Side-chain swaps in a minibinder against a bacterial RidA family protein

The target is a bacterial RidA family protein.

Target sequence: MCARKTVRNSSRIPPAVGPYSQAVAWGDLLFCSGIVPLSPDTGKVSGDTIDEQTRRVLENLRTLLEDLGLDLGCVLKTTVFLSDMEHFKAFNAVYSEYFPSDPPARSTVQVARLPLDVLIEVEAIAGTSDTR

Starting binder sequence: GAKFESPFKFSKEDQEILDKVLEDYEEVQKNGGLEVPAEGLSDKERLKFESNQYQKFHAEHRIAHAETEEEAKKILKLLKEAIAKQ

The predicted pose of the binder on its target:
């Protein structure tokens, strides 16, 4: 185990269900695991549409960051996994509500399948130092 | 064996349920993830199993962080429902 990294957790989003951490900090960077659209209250997939699921994912990301003393403005890079690129326009519309100015770098790709057959998963890298 | 820790007291039966869910969670962590039963499941049955497991572990996590006994008991009902749907 590298002694320089620190595991970080939030109790307000669904727990890791496997051999991974919700987030890992190293230096001035925070590496967030991919977030799927699970309700923080029930652990069920929240919403049937890409709009609803995108919103759930980004609210869970916001909650994780807030519990760690950060906010969405600290996000440097997102990677977005879509079940179908036909969702891209609707996904973008919701995404822009959460990153209205100076948005993070982004990659968006279609994948063959996501956990629980969700429509979207988002991972993020955030900066942990300095004021915005 | 796993022993679920809480400031709240549960019945013997409820404590055994919580201990078992914690044990299953710890096994998932050891095994590298949620194991789906190997044979005979349709895609729908696999998704139902996976969802029920996520719900169980999520409910126990919430019980561990509950602020009141009333909240813990309400969430325990959800946990029992998830177990019954397996």
């Amino acid at each position: 185990m590298c002694a320089r990294k620190t595991v970080r957790n939030s109790s307000r989003i669904p727990p890791a269900v496997g051999p991974y951490s919700q987030a890992v900090a190293w230096g001035d960077l925070l590496f967030c695991s991919g977030i799927v659209p699970l309700s923080p209250d029930t652990g069920k997939v929240s919403g049937d549409t890409i709009d609803e699921q995108t919103r759930r994912v980004l609210e869970n990301l916001r909650t994780l960051l807030e519990d760690l003393g950060l906010d969405l403005g600290c996000v440097l890079k997102t990677t977005v996994f879509l079940s179908d690129m036909e969702h891209f326009k609707a996904f973008n519309a919701v995404y822009s509500e959460y990153f209205p100015s100076d948005p993070p770098a982004r990659s968006t790709v279609q994948v063959a399948r996501l956990p629980l057959d969700v429509l979207i998963e988002v991972e993020a890298i955030a900066g942990t130092s300095d004021t915005r | 064996g796993a022993k679920f820790e809480s400031p709240f007291k549960f019945s013997k039966e409820d404590q055994e349920i919580l201990d078992k869910v914690l044990e299953d969670y710890e096994e998932v962590q050891k095994n590298g993830g949620l194991e789906v039963p190997a044979e005979g499941l349709s895609d729908k049955e696999r998704l139902k199993f996976e969802s029920n497991q996520y719900q169980k572990f999520h409910a126990e996590h919430r019980i561990a962080h509950a602020e009141t006994e009333e909240e813990a008991k309400k969430i325990l009902k959800l946990l029992k429902e998830a177990i019954a749907k397996q």

All structures and binding effects here are computed predictions, not measurements.

1. The first candidate applies Q55→W to the starting design, our initial baseline. Binder Q55, on helix 3, rests against target K44. In the Q55→W variant, the predicted interaction with the target is weakened. The model cannot place this binder reliably, so the tryptophan's contacts are unknown. A rigid indole may fit poorly where a slim, polar side chain lay beside the lysine. Q55 stays.

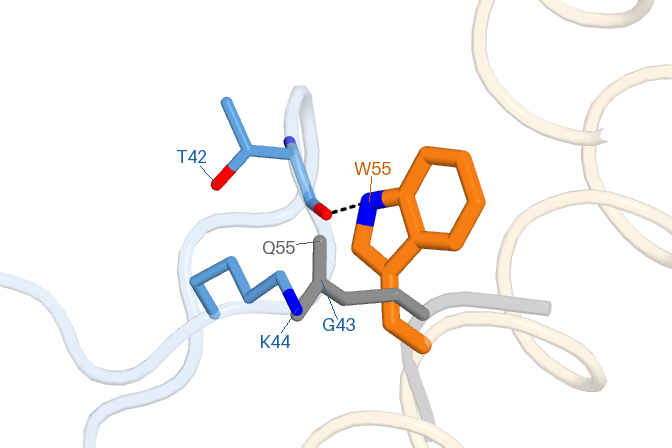
Q55→W near target T42, G43 and K44, with the old side chain gray, the new one orange and target residues blue. Only one of the repeated predictions is pictured each time, with dashes for its possible hydrogen bonds; a bond that most other predictions lack is treated as absent in the text.

2. H61→N changes a helix 3 histidine that lies against target S11 and P15. The predicted effect on binding is favorable. The asparagine keeps P15 and lets go of S11, while binder L34 gains contact with target V17. A smaller side chain here may let the binder settle better against this target loop. The candidate becomes the baseline.

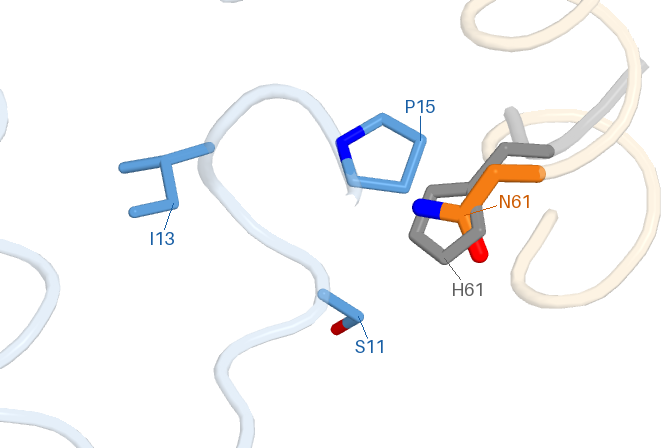
H61→N with target S11, I13 and P15.

3. Q29→M replaces a helix 1 glutamine that hydrogen-bonds to the backbone of target G18. Swap it in and the design is predicted to bind much like the baseline. Methionine lies across target V17 and G18, and binder H58 reaches target I13. Meanwhile, binder V28 leaves V17 and binder R46 loses a salt bridge to target D117. Gains and losses seem to cancel, and the swap is not kept.

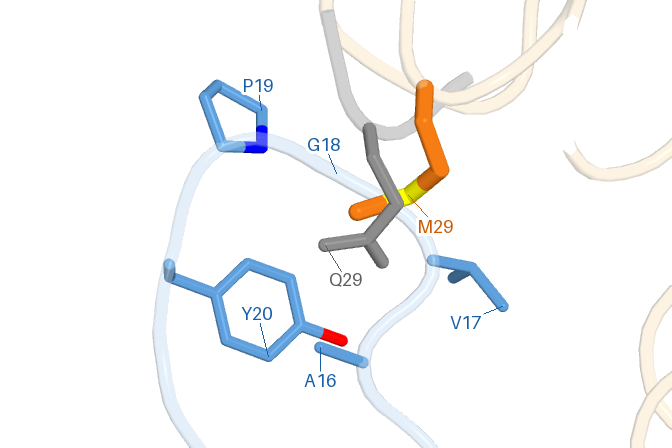
Q29→M beside the target stretch from A16 to Y20.

4. Next is Q29→M/Y54→F/I75→V/K85→E. Binder Q29 bonds to the target G18 backbone, and Y54, on helix 3, sits against target V17, L38 and L116. On helix 4, I75 has no lasting target contact and K85 lies near the like-charged target K44. In this variant, the modelled interaction is strengthened. M29 covers V17 and G18, F54 keeps the tyrosine's partners, and E85 forms a salt bridge with K44. Binder H58 trades target P15 for I13, and binder V28 and L34 leave V17. Turning repulsion into attraction is a plausible reason, though no candidate isolates it. All four swaps enter the baseline.

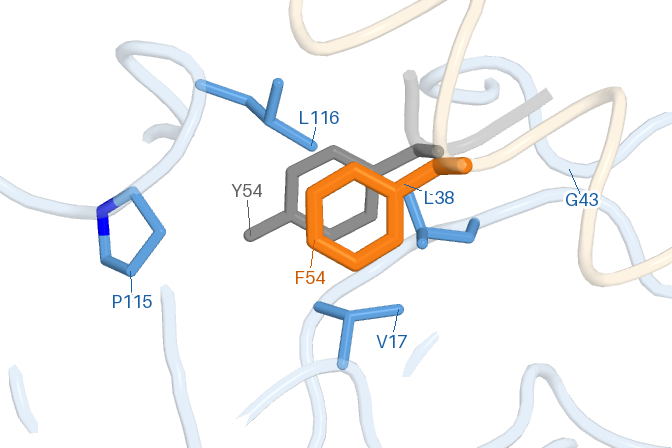
Y54→F among target V17, L38, G43, P115 and L116.

5. Y25→L/M29→F/F57→I alters three residues facing one target loop. On helix 1, Y25 hydrogen-bonds to the backbone of target A16 and M29 covers target V17 and G18; on helix 3, F57 grazes target P15 and V17. The combination is computed to be unfavorable. L25 makes no steady contact, F29 keeps the methionine's partners, and I57 meets V17. Leucine cannot replace the tyrosine's hydrogen bond, which may outweigh the contacts gained by binder L34 and H58, but the other swaps could contribute. The baseline stands.

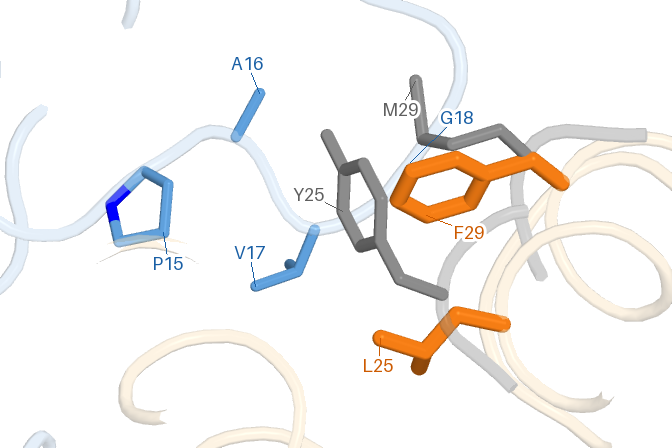
M29→F and Y25→L with target P15, A16, V17 and G18.

6. L47→Q/F54→Y/H65→N runs along helix 3. L47 lies against target L116 and D117, F54 against target V17, L38 and L116, and H65 against target S11. Swap these in and the design ends up a weaker predicted binder. Q47 stays by D117 and hydrogen-bonds to the L116 backbone, Y54 keeps only V17 and L38, and N65 loses S11. Both positions 47 and 54 stop packing against L116, so poorer nonpolar cover of that leucine may be the cost. None of the swaps is kept.

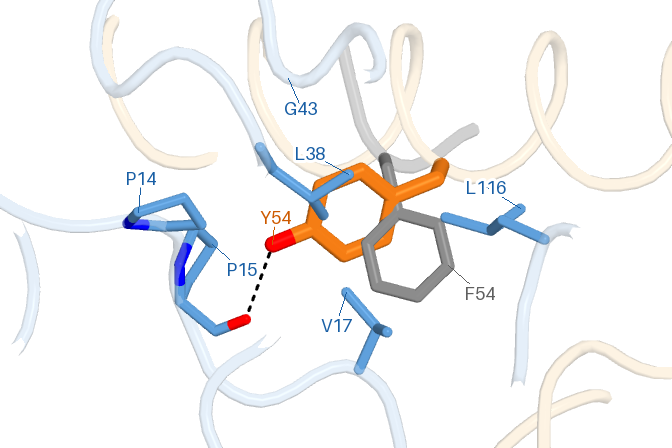
F54→Y with target P14, P15, V17, L38, G43 and L116.

7. N52→I changes a helix 3 residue that has no persistent contact with the target. In the N52→I variant, the predicted interaction is greatly weakened. No dependable complex emerges, and the contacts do not explain why. A branched, nonpolar side chain might disturb the binder's own fold here. N52 stays.

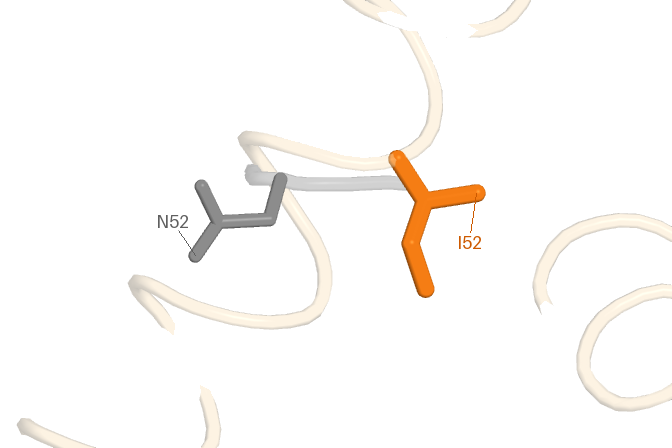
N52→I, with no target residue close enough to draw.

8. L34→M replaces a helix 2 leucine that only brushes target V17. The computed effect on binding is negligible. Methionine makes fuller contact with V17, with no change elsewhere. Both side chains are nonpolar and similar in size, so they probably serve this valine about equally well. The baseline keeps L34.

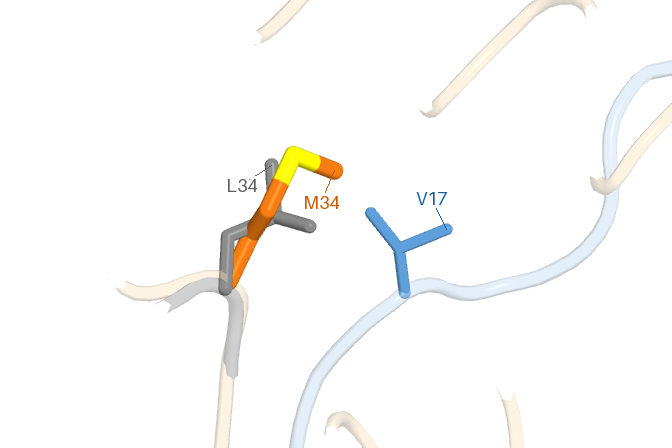
L34→M next to target V17.

9. M29→Q/L34→N/L47→Y/E50→R spans three helices. Binder M29 covers target V17 and G18, and L34 skims V17; L47 meets target L116 and D117, and E50 just reaches L116. With these swaps, the design is expected to be a far weaker binder. Its position on the target is too uncertain to assign contacts. Polar amides may suit V17 poorly, tyrosine may crowd L116, or the charge reversal may interfere, but the effects cannot be separated. The baseline is unchanged.

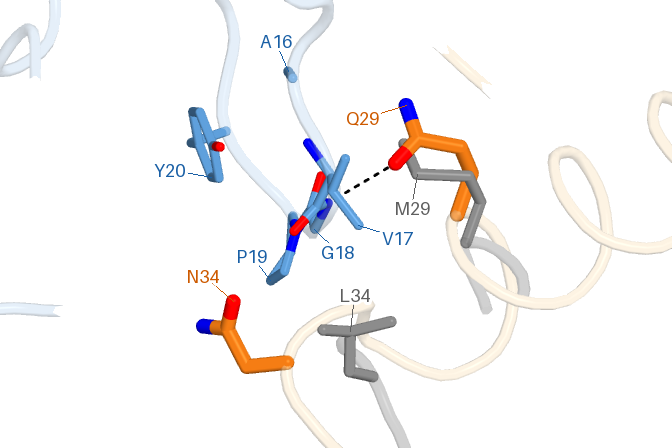
M29→Q and L34→N beside target A16 through Y20.

10. E50→M removes a charge from helix 3, where the glutamate makes glancing contact with target L116. The prediction for binding is favorable. Methionine also only grazes L116, but binder L34 now packs against target V17 and forms a backbone-to-backbone hydrogen bond with it. The contacts at position 50 do not explain the gain, which may come from a small shift in how this particular design sits. M50 joins the baseline.

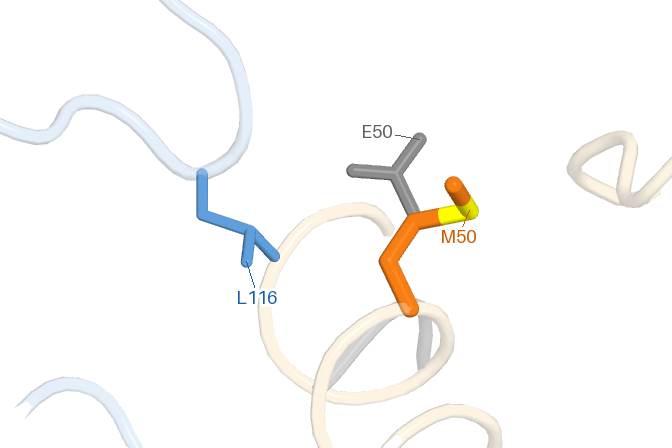
E50→M next to target L116.

11. In Y25→I/R62→M/K74→S, the old Y25 hydrogen-bonds to the backbone of target A16, and R62, on helix 3, to that of target D41. K74, on helix 4, has no steady target partner. In this variant, the modelled interaction is sharply weakened, and no reliable binding arrangement is found. Neither isoleucine nor methionine can donate a side-chain hydrogen bond, so lost anchoring to the target backbone is a reasonable, untested explanation. The candidate is dropped.

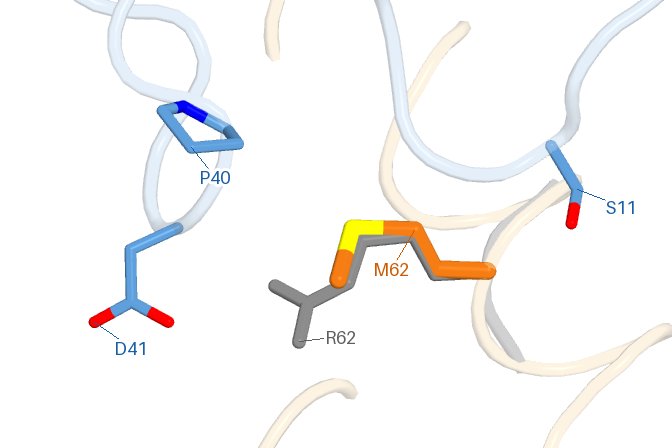
R62→M laid onto the earlier design's pose, near target S11, P40 and D41.

12. G32→R/F57→M/K74→R involves residues with little direct contact. G32, in a binder loop, skims target P19, F57 lies at the edge of target P15 and V17, and K74 makes no lasting contact. The set is predicted to be strongly unfavorable. The model leaves the binder's placement unresolved. Glycine may allow a turn that arginine cannot easily adopt, or the F57 ring may support neighboring side chains. No swap is carried forward.

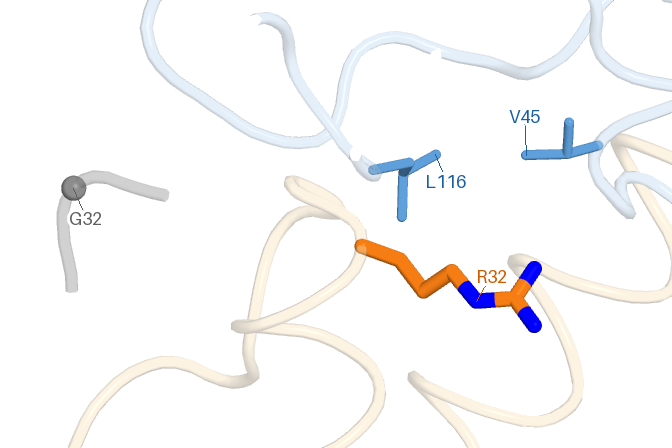
G32→R laid onto the earlier design's pose, with target V45 and L116.

13. P7→K/P37→V/F54→Y replaces two binder prolines, one in a loop and one in helix 2, neither in steady contact with the target. F54 sits against target V17, L38 and L116. Swap these in and the design ends up a stronger predicted binder. K7 and V37 stay out of the interface, and Y54 keeps all the phenylalanine's partners, including the L116 contact missing in candidate 6. The contacts leave the gain unexplained; a less constrained backbone or the added hydroxyl could play a part. This becomes the baseline.

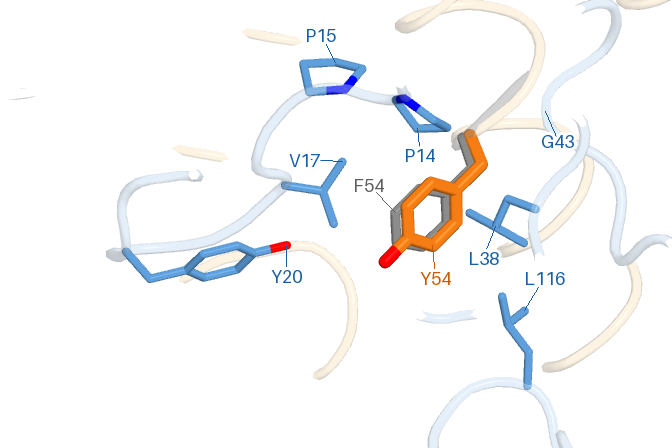
F54→Y among target P14, P15, V17, Y20, L38, G43 and L116.

14. M50→E restores the original glutamate where methionine lightly touches target L116. In the M50→E variant, the predicted interaction is preserved. Glutamate makes the same marginal contact, and nothing is lost elsewhere. The benefit seen in candidate 10 therefore seems to depend on the surrounding sequence, rather than on a need for methionine beside L116. The baseline retains M50.

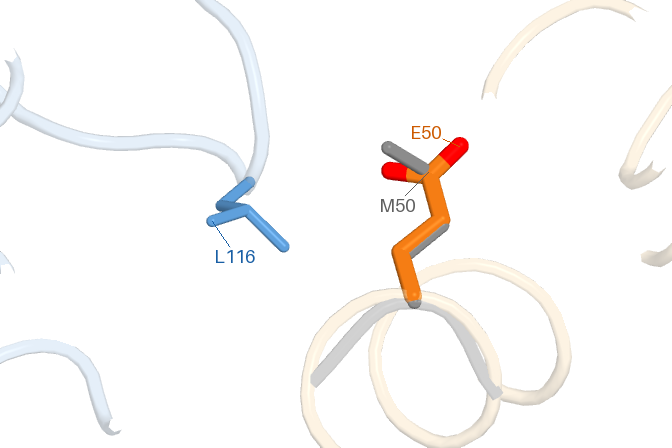
M50→E next to target L116.

15. H65→N, now on its own, changes the helix 3 histidine resting against target S11. The model shows essentially no effect on binding. Asparagine holds on to S11, and binder R62 adds a hydrogen bond to the backbone of target P40. Either polar side chain appears to suit the serine, which hints that this swap was not the main problem in candidate 6, although the baseline differed. H65 remains.

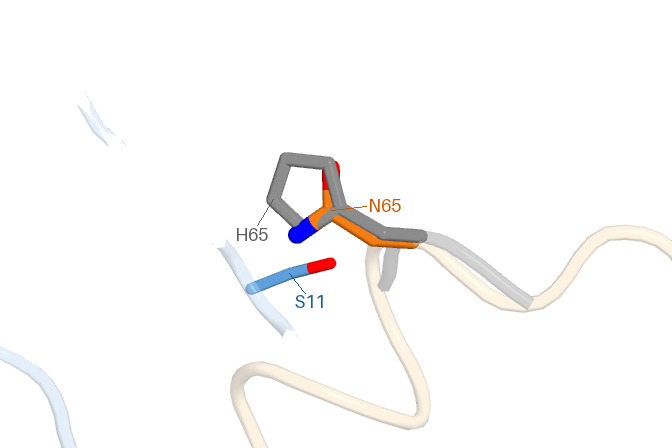
H65→N next to target S11.

16. G32→S/L34→I/R62→F/E85→K affects several parts of the interface. Binder G32 brushes target P19, and L34 holds target V17 through packing and a backbone hydrogen bond. R62 bonds to the target D41 backbone, and E85 pairs with target K44. With these swaps, the design comes out a much weaker binder in the prediction, with no trustworthy bound structure. Phenylalanine cannot supply the arginine's hydrogen bond, lysine would put a like charge back near K44, and S32 and I34 may distort the segment meeting V17. Any of these could matter, and the baseline holds.

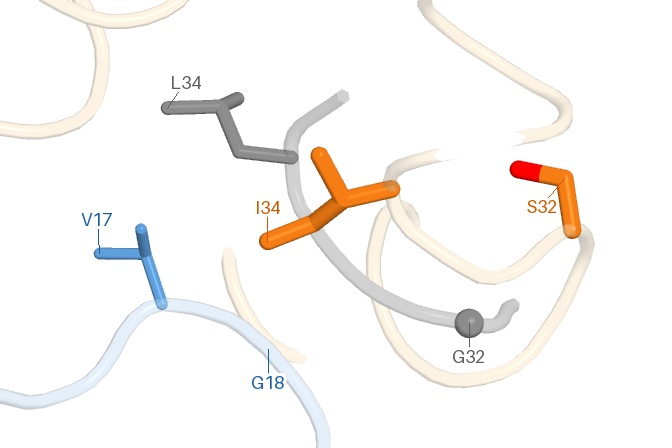
L34→I and G32→S laid onto the earlier design's pose, beside target V17 and G18.

17. In G33→Q/S51→Y/Q55→A/E85→Q, the binder's loop residue G33 skims target V17, G18 and P19, and S51, on helix 3, just reaches target K44 and L116. Q55 rests against K44 and E85 forms a salt bridge with it. In this variant, the computed interaction is greatly weakened, and the binder cannot be placed with confidence. K44 would lose its charge partner and probably some packing, while larger residues at 33 and 51 may crowd the target. Their separate effects are unknown, and the candidate is set aside.

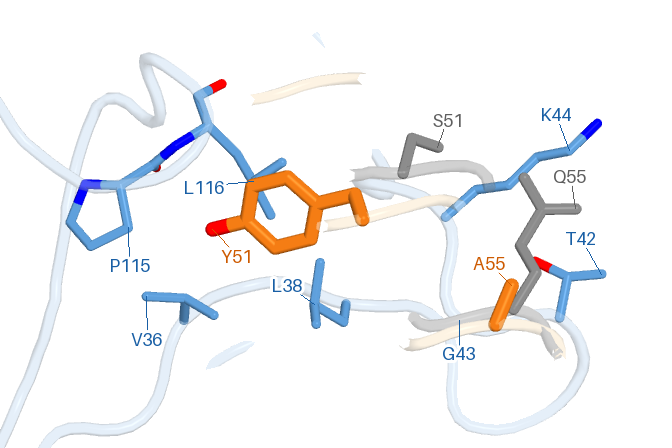
S51→Y and Q55→A laid onto the earlier design's pose, with target V36, L38, T42, G43, K44, P115 and L116.

The best design overall is candidate 13, which has a confidently modelled interface and is predicted to bind far better than the start. It carries P7→K/Q29→M/P37→V/E50→M/H61→N/I75→V/K85→E, with position 54 back at its original tyrosine.

Final binder sequence: GAKFESKFKFSKEDQEILDKVLEDYEEVMKNGGLEVVAEGLSDKERLKFMSNQYQKFHAENRIAHAETEEEAKKVLKLLKEAIAEQ

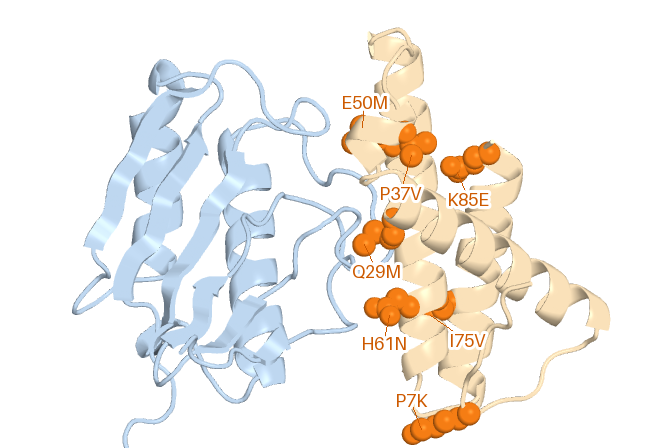
The final complex, with the target pale blue, the binder pale orange and side chains that differ from the start as orange spheres.

The site on this target is made of loops, and the predictions favor covering their nonpolar side chains. An aromatic ring at binder position 54 spans target V17, L38 and L116, and both tyrosine and phenylalanine appear there in improved candidates. Leucine at 47 adds cover on L116, while leucine or methionine at 34 suits V17. Position 29 accepts methionine for packing or glutamine for a hydrogen bond.

Around that patch, the favored designs hydrogen-bond to the target's backbone, through binder Y25 to A16, L34 to V17, H58 to P40 and R62 to D41. They also meet its positive charges with acids, pairing binder E85 with target K44 and binder D43 with target R113. Asparagine is preferred to histidine at 61, whereas the final design tolerates methionine or glutamate at 50 and histidine or asparagine at 65.

The predictions argue most directly against tryptophan at 55 and isoleucine at 52. Less certainly, since the evidence comes from combined swaps, they disfavor removing the hydrogen-bond donors at 25 and 62, replacing the loop glycines at 32 and 33, making positions 34 or 47 more polar, and giving up the negative charge at 85.